# Tuning a nanobody against peroxisomal trans-2-enoyl-CoA reductase

The target is a Debaryomycetaceae peroxisomal trans-2-enoyl-CoA reductase, or possibly one domain of it: MSYNLANKIAIVTGGLTGIGLATTIKLLKQGSKVIVGDFLHEHEIDTVLNHIHKQVPENNRNIKFLRINIANYQDNVNLVDFALDEYSDLHYVVTNTAITTTTAIASNKTETIDQFKDVIDTNLNGVFALNKLAINYWEEFHKPGSIVNVSNILGLTTTKGLTSYRVCQGGVQSLTQSLALPYANKDIRLNSVIPGYVEISPMLGQINQHIATTAIKQHPMARLGNPDEIANAIAFLLSDEASFVNGTSLVVDGGYSAQMGN

The starting binder is a 120-residue nanobody: QVQLQESGGGLVQAGGSLRLSCAASGSTSSILRMGWYRQAPGKEREQVAGIYNSGSTKYADSVKGRFTISRDNDTVYLQMNSLKPEDTAVYYCAAVLGILLYRRNRPGYWGQGTQVTVSS

Folding the sequences together gives this model.
Amino acid sequence: MSYNLANKIAIVTGGLTGIGLATTIKLLKQGSKVIVGDFLHEHEIDTVLNHIHKQVPENNRNIKFLRINIANYQDNVNLVDFALDEYSDLHYVVTNTAITTTTAIASNKTETIDQFKDVIDTNLNGVFALNKLAINYWEEFHKPGSIVNVSNILGLTTTKGLTSYRVCQGGVQSLTQSLALPYANKDIRLNSVIPGYVEISPMLGQINQHIATTAIKQHPMARLGNPDEIANAIAFLLSDEASFVNGTSLVVDGGYSAQMGN
Amino acid sequence: QVQLQESGGGLVQAGGSLRLSCAASGSTSSILRMGWYRQAPGKEREQVAGIYNSGSTKYADSVKGRFTISRDNDTVYLQMNSLKPEDTAVYYCAAVLGILLYRRNRPGYWGQGTQVTVSS
């Protein structure tokens, strides 16, 4: 991998689970310093941080954590301020926090208005807020920056209770495109990643086994993705190797979406 | 504006304990973190401990395990245990505002300082 990630300061939301954890570890291995914003309670965090320290012993002092709810605007302000206070700069932002309406999915029912709003607040409004705060910093201080927004998973389309989740998938892609254009001439790049189904750590129990079995069958590669495979795409898009990549949504799904009736 | 009022300094024997307090007043909602700095004669001011509005804490290596910072609303405490003569210094309470909330300068507010003297 490129060494141009060395000494970079990155924020990763949802950075202690799944794709976010893989991204955090990837960036640390590449020499970045990582501020993780996550909603886990502090006692759960210690277990995961110890795991990260074992995986990246040479860079174990390069990770810091702040407990945040991305749906809360002030928490996003605090997260950016924390990064700037701890490391005096910010180069990368990865948004990877996503929720679903688990009760509506479990019961196969249409979401209530409040359930819909809660998902929008986290998966879309929170992404916009953090993107905006980072861009404002880079623009005001005339600094370069790179954002990768991890969009919601492709293929969750046939179960009730997923309406808000699907809306946010499209919304994050459009948001990324819209924010990328006005800042293109200021060395600020924004891109999104659209993962297919990936193997989810035991610490995340949102997708039931039946959906996962169906997802494997539907992927042309006959397997789910590995969180590391998504993290590789994120690291590329953040890096100077992607310097002419801006406003795009990179599908990383093992060919799942390519098999649609084109 | 933020005003900081320290208390709790004094003279103590080596191995003893002190508890410093810092009450913040004024426009406290913009504070990112509060903490304690110290300055021994002839030395530069150094951070001892800090606490963010999130509750996250940090400590200088020289005081880890001996000092504990805590917060109750707008008052910050530094519990200093197992004090050593090298802990002798003027201790300053400080508040740092968020960069995003205070765009031009990163202003700090400082207390007047309280003397801590640790005799051998």

Numbering runs sequentially along each chain, without an antibody scheme. Every structure and binding outcome here is a prediction, with no measured affinity behind it.

The site is largely helical, mixing the target's acidic Asp81, Asp85, Glu86 and Glu140 with nonpolar residues such as Val80, Phe82, Leu84 and Leu133. The nanobody meets it with Leu32 and Arg33 from CDR1, Tyr52, Ser54 and Lys58 from CDR2, and Ile99, Leu100, Arg103 and Arg106 from CDR3.

Each variant is built on and compared with the best design so far, called the template.

## K58Q and G98N

Against the target, the K58Q/G98N variant is predicted to perform far worse than the template. In the template, CDR2's Lys58 forms a salt bridge with the target's Glu86, while CDR3's Gly98 just grazes Asp81. The variant has no reliable docked position.

Glutamine gives up the positive charge, and asparagine adds bulk where there was no side chain. Either could be responsible, and neither is kept.

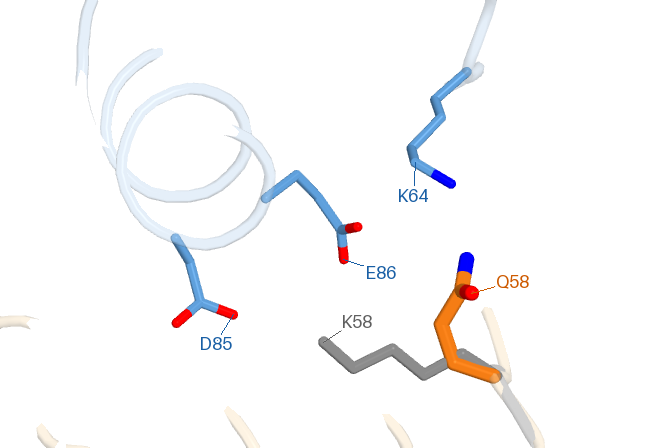
K58Q overlaid on the template's pose near target Lys64, Asp85 and Glu86, with the old side chain gray, the new one orange and target residues blue. Throughout, dashed lines are the polar contacts of just the one model drawn; the text counts only contacts that most of the models share.

## S56T, P107D and G108V

Together, S56T, P107D and G108V yield a tighter predicted binder. Ser56 in CDR2 only brushes the target's Phe65 and Leu66, whereas Thr56, with its extra methyl group, packs against Phe82. CDR3 positions 107 and 108 make no lasting target contact before or after.

The new packing may help, but so may a change in CDR3's shape, so no single swap gets the credit. All three enter the template.

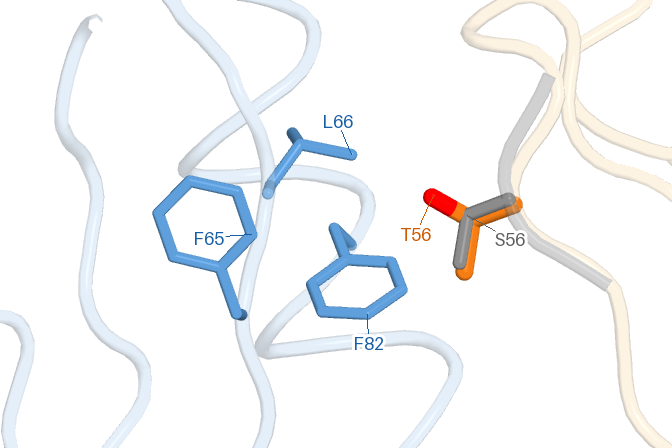
S56T beside target Phe65, Leu66 and Phe82.

## Y52E and Y102I

Next come Y52E and Y102I, and predicted affinity falls sharply. CDR2's Tyr52 rests against the target's Phe82 and Asp85 and hydrogen-bonds to Asp85 and Glu86. CDR3's Tyr102 has no consistent contact.

The variant cannot be placed with confidence. Trading an aromatic ring for a negative charge beside two acids is the likelier cause, though Y102I may contribute. Both are dropped.

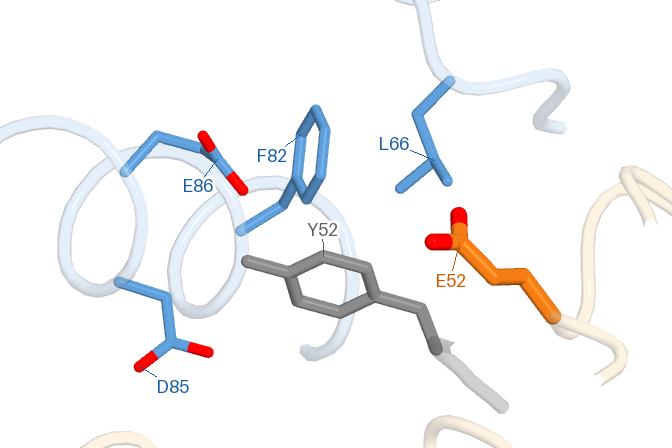
Y52E with target Leu66, Phe82, Asp85 and Glu86.

## Y52F, N53F and L100F

The Y52F/N53F/L100F variant performs much worse than the template in the model. Tyr52 loses its hydrogen-bonding hydroxyl, and CDR2's Asn53, lightly touching the target's Asn78, becomes bulky and nonpolar. CDR3's Leu100, which nestles against the target's Val80, Asp81 and Leu133 and bonds to Asp81 through its backbone, also grows.

No convincing complex emerges. Lost hydrogen bonds and crowding are both plausible, and the template stands.

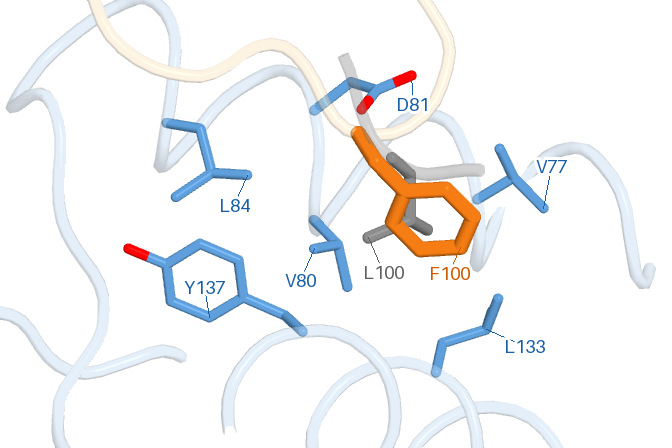
L100F among target Val77, Val80, Asp81, Leu84, Leu133 and Tyr137.

## L32F

L32F alone is expected to give a far looser binder. CDR1's Leu32 lies against the target's Asp81 and Asp85, one helical turn apart, and with phenylalanine the docking becomes uncertain. A larger, rigid ring may not fit so close to the helix. Leucine stays.

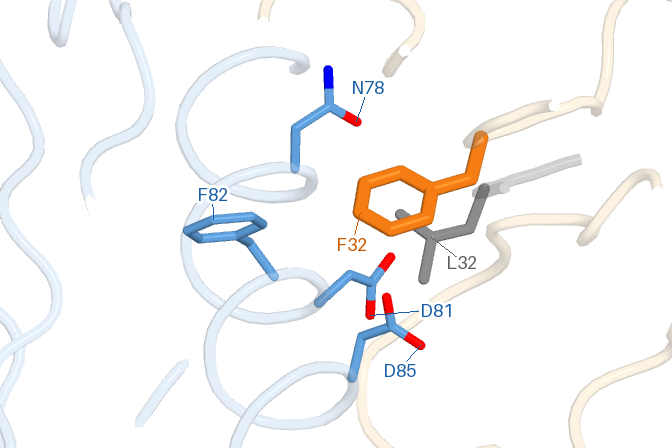
L32F near target Asn78, Asp81, Phe82 and Asp85.

## L32I, S54N and Y102N

With L32I, S54N and Y102N, computed affinity worsens greatly. Isoleucine branches closer to the backbone than leucine, which could disturb the packing on the target's Asp81 and Asp85. Asparagine enlarges CDR2's Ser54, which sits against the target's Leu66, while Tyr102 has no steady contact to lose.

The variant offers no trustworthy pose to help separate these effects, and all three swaps are discarded.

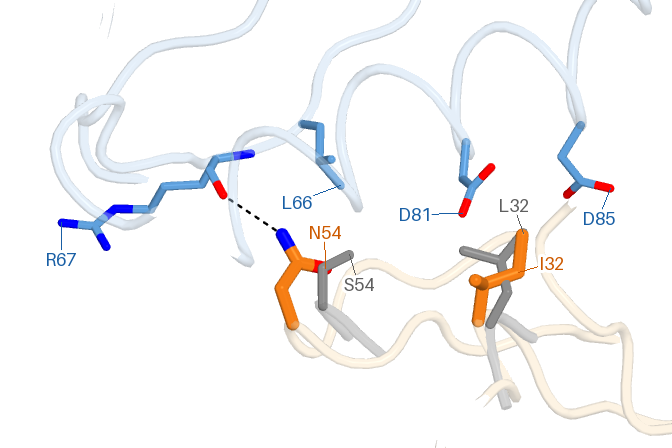
L32I and S54N with target Leu66, Arg67, Asp81 and Asp85.

## R103E

The R103E variant is predicted to fare far worse than the template. CDR3's Arg103 pairs with the target's Glu140 in the starting design but has no persistent contact in this template. Even so, glutamate leaves the nanobody without a well-defined placement.

Contacts do not explain this. One possibility is that the acidic site repels a negative charge here from a distance. The swap is not kept.

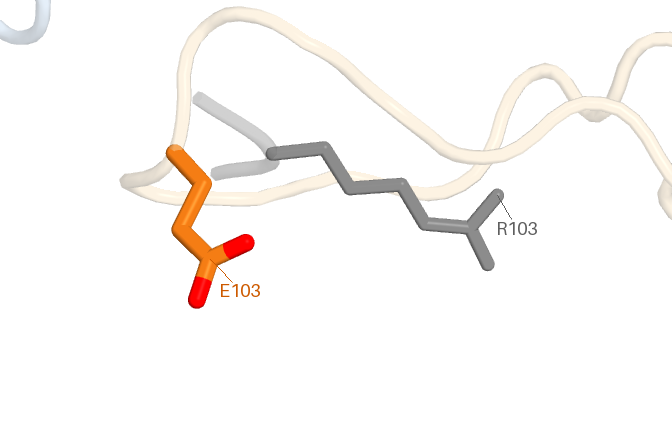
R103E overlaid on the template's pose, with no target residue close enough to draw.

## Y52F

Applied by itself, Y52F yields a much looser predicted binder, with no dependable pose. Phenylalanine keeps the ring that lies against the target's Phe82 and removes only the hydroxyl, suggesting that the hydrogen bonds to Asp85 and Glu86 are central.

This loss could account for the earlier triple-phenylalanine result, leaving N53F and L100F unjudged. Tyr52 remains.

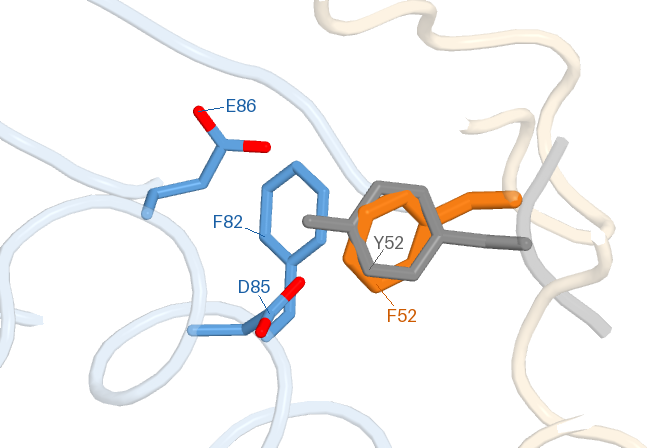
Y52F beside target Phe82, Asp85 and Glu86.

## L32P

With L32P, modelled affinity drops steeply. Leucine's contacts with the target's Asp81 and Asp85 give way to an unresolved docking. Proline has less reach and constrains the backbone. Taken with the other replacements here, this suggests that leucine's particular shape matters more than hydrophobicity alone. The template is unchanged.

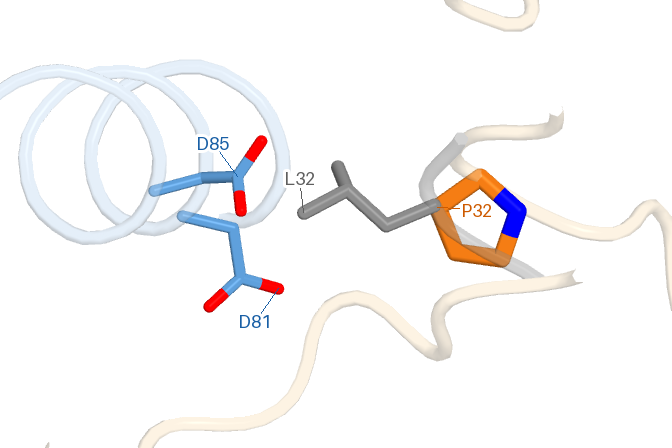
L32P overlaid on the template's pose near target Asp81 and Asp85.

## R33G and R103D

Against the target, the R33G/R103D variant is computed to perform far below the template. Glycine removes the salt bridge from CDR1's Arg33 to the target's Asp85, and aspartate again makes the non-contacting position 103 acidic.

No credible pose results. Both swaps shift the charge in the negative direction, which probably suits this site poorly, but their shares are unknown. Neither is retained.

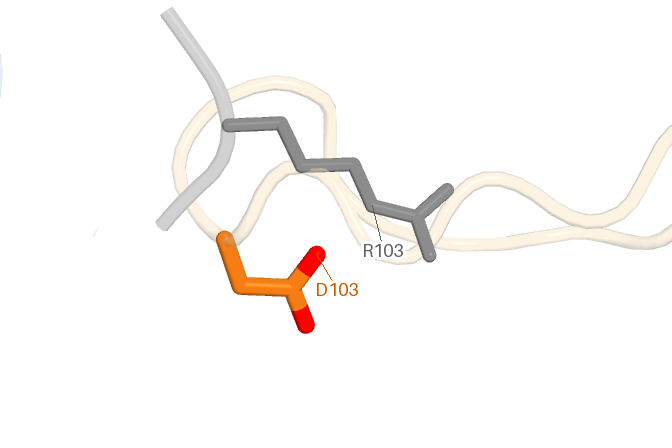
R103D, with no target residue near enough to draw.

## R33Y, Y52W and R106H

R33Y, Y52W and R106H together give a far weaker predicted binder. In the template, all three positions engage the target's Asp85: Arg33 and CDR3's Arg106 through salt bridges, Tyr52 through packing and a hydrogen bond.

The variant loses both arginines and exchanges Tyr52 for a larger ring with no hydroxyl. Any of these could explain why it has no settled placement, and all are set aside.

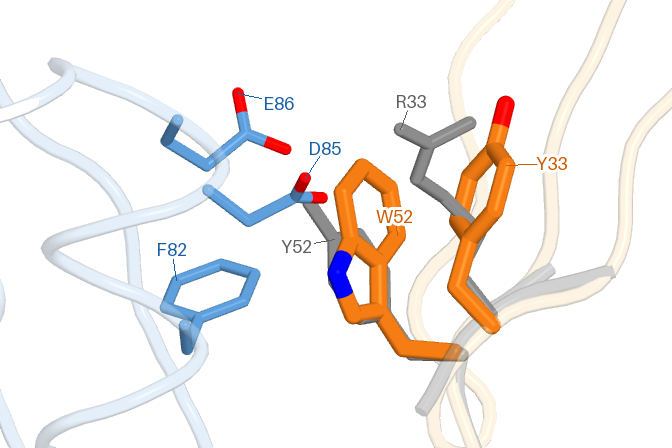
Y52W and R33Y overlaid on the template's pose near target Phe82, Asp85 and Glu86.

## T56A

With T56A, predicted affinity improves. Thr56 packs against the target's Phe82, while Ala56 merely skims Leu66. Nearby, the binder's Asn53 gains a hydrogen bond to the target's Asn78.

Threonine's packing therefore appears dispensable, and the smaller side chain may let CDR2 settle more favorably. Ala56 joins the template.

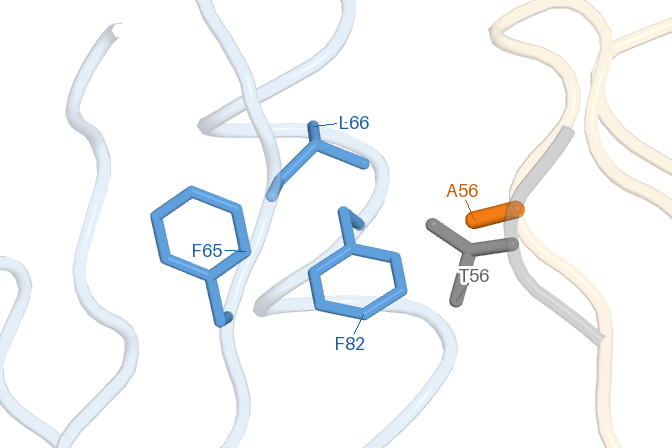
T56A beside target Phe65, Leu66 and Phe82.

## L101I

The L101I variant is predicted to perform worse than the template. CDR3's Leu101 packs against the target's Val77, but Ile101 holds no regular contact. Moving the branch toward the backbone probably takes the side chain out of reach of this nonpolar partner. Leu101 is retained.

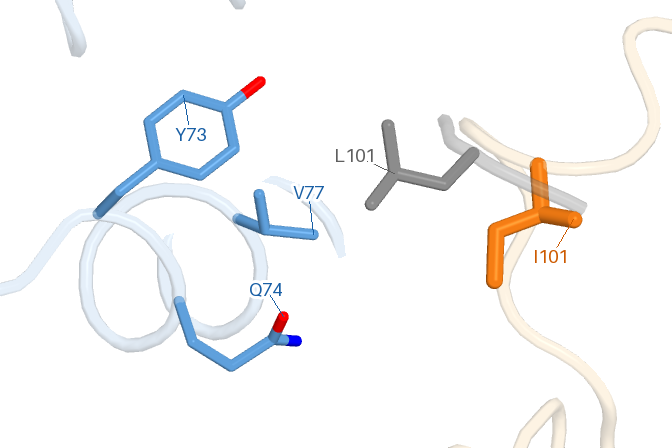
L101I near target Tyr73, Gln74 and Val77.

## S30N and R103N

S30N and R103N yield a binder that is modelled as tighter. Neither position 30 in CDR1 nor position 103 touches the target steadily, before or after. The binder's Arg106, however, now packs against the target's Ser88 and hydrogen-bonds to its backbone.

The benefit may be indirect and cannot be assigned to either swap. Since neutral asparagine is tolerated at 103, the earlier setbacks there more likely reflect added negative charge than a need for arginine. Both swaps are kept.

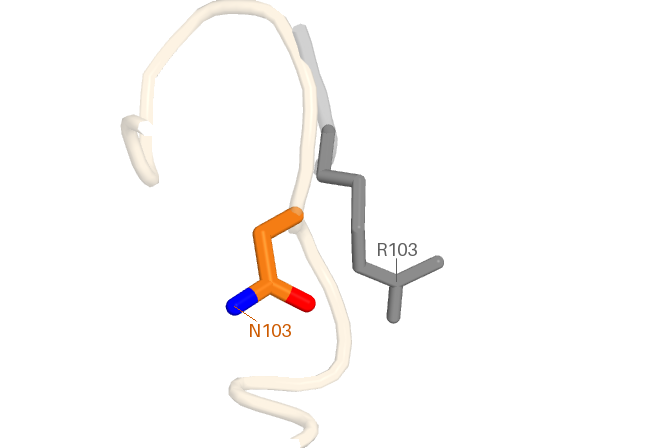
R103N, with no target residue close enough to draw.

## The resulting design

The best design overall is this last variant: QVQLQESGGGLVQAGGSLRLSCAASGSTSNILRMGWYRQAPGKEREQVAGIYNSGATKYADSVKGRFTISRDNDTVYLQMNSLKPEDTAVYYCAAVLGILLYNRNRDVYWGQGTQVTVSS

It differs from the start by S30N, S56A, R103N, P107D and G108V, and is predicted to bind far better, with a confidently modelled interface. None of the five changed residues is a main contact. The binder's Arg104 now supplies the salt bridge to the target's Glu140 and packs against Phe141, while Arg106 engages Ser88 instead of Asp85.

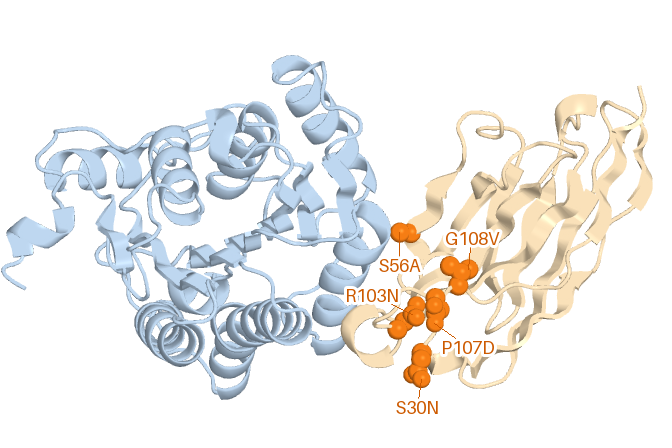
The whole final complex, with the target pale blue, the binder pale orange and side chains that differ from the start as orange spheres.

## What this target wants

The predictions favor a binder built around the target's Asp81, Asp85 and Glu86. The clearest preferences are tyrosine at binder position 52, with both ring and hydroxyl, and leucine at 32. Positive side chains at 33, 58 and 104 pair with the target's Asp85, Glu86 and Glu140, although none is tested alone.

In CDR3, Ile99 and Leu100 bond to the target's Asp81 through their backbones and cover Leu84, Val80, Leu133 and Tyr137 with nonpolar side chains. Leucine is preferred to isoleucine at 101. At the edges, the models favor a small alanine at 56 and show polar contacts from the binder's Asn53 and Arg106.

The predictions argue against reshaping Leu32, removing Tyr52's hydroxyl or placing an acid at 103. They suggest preserving the central contacts and looking for gains in the loop positions around them.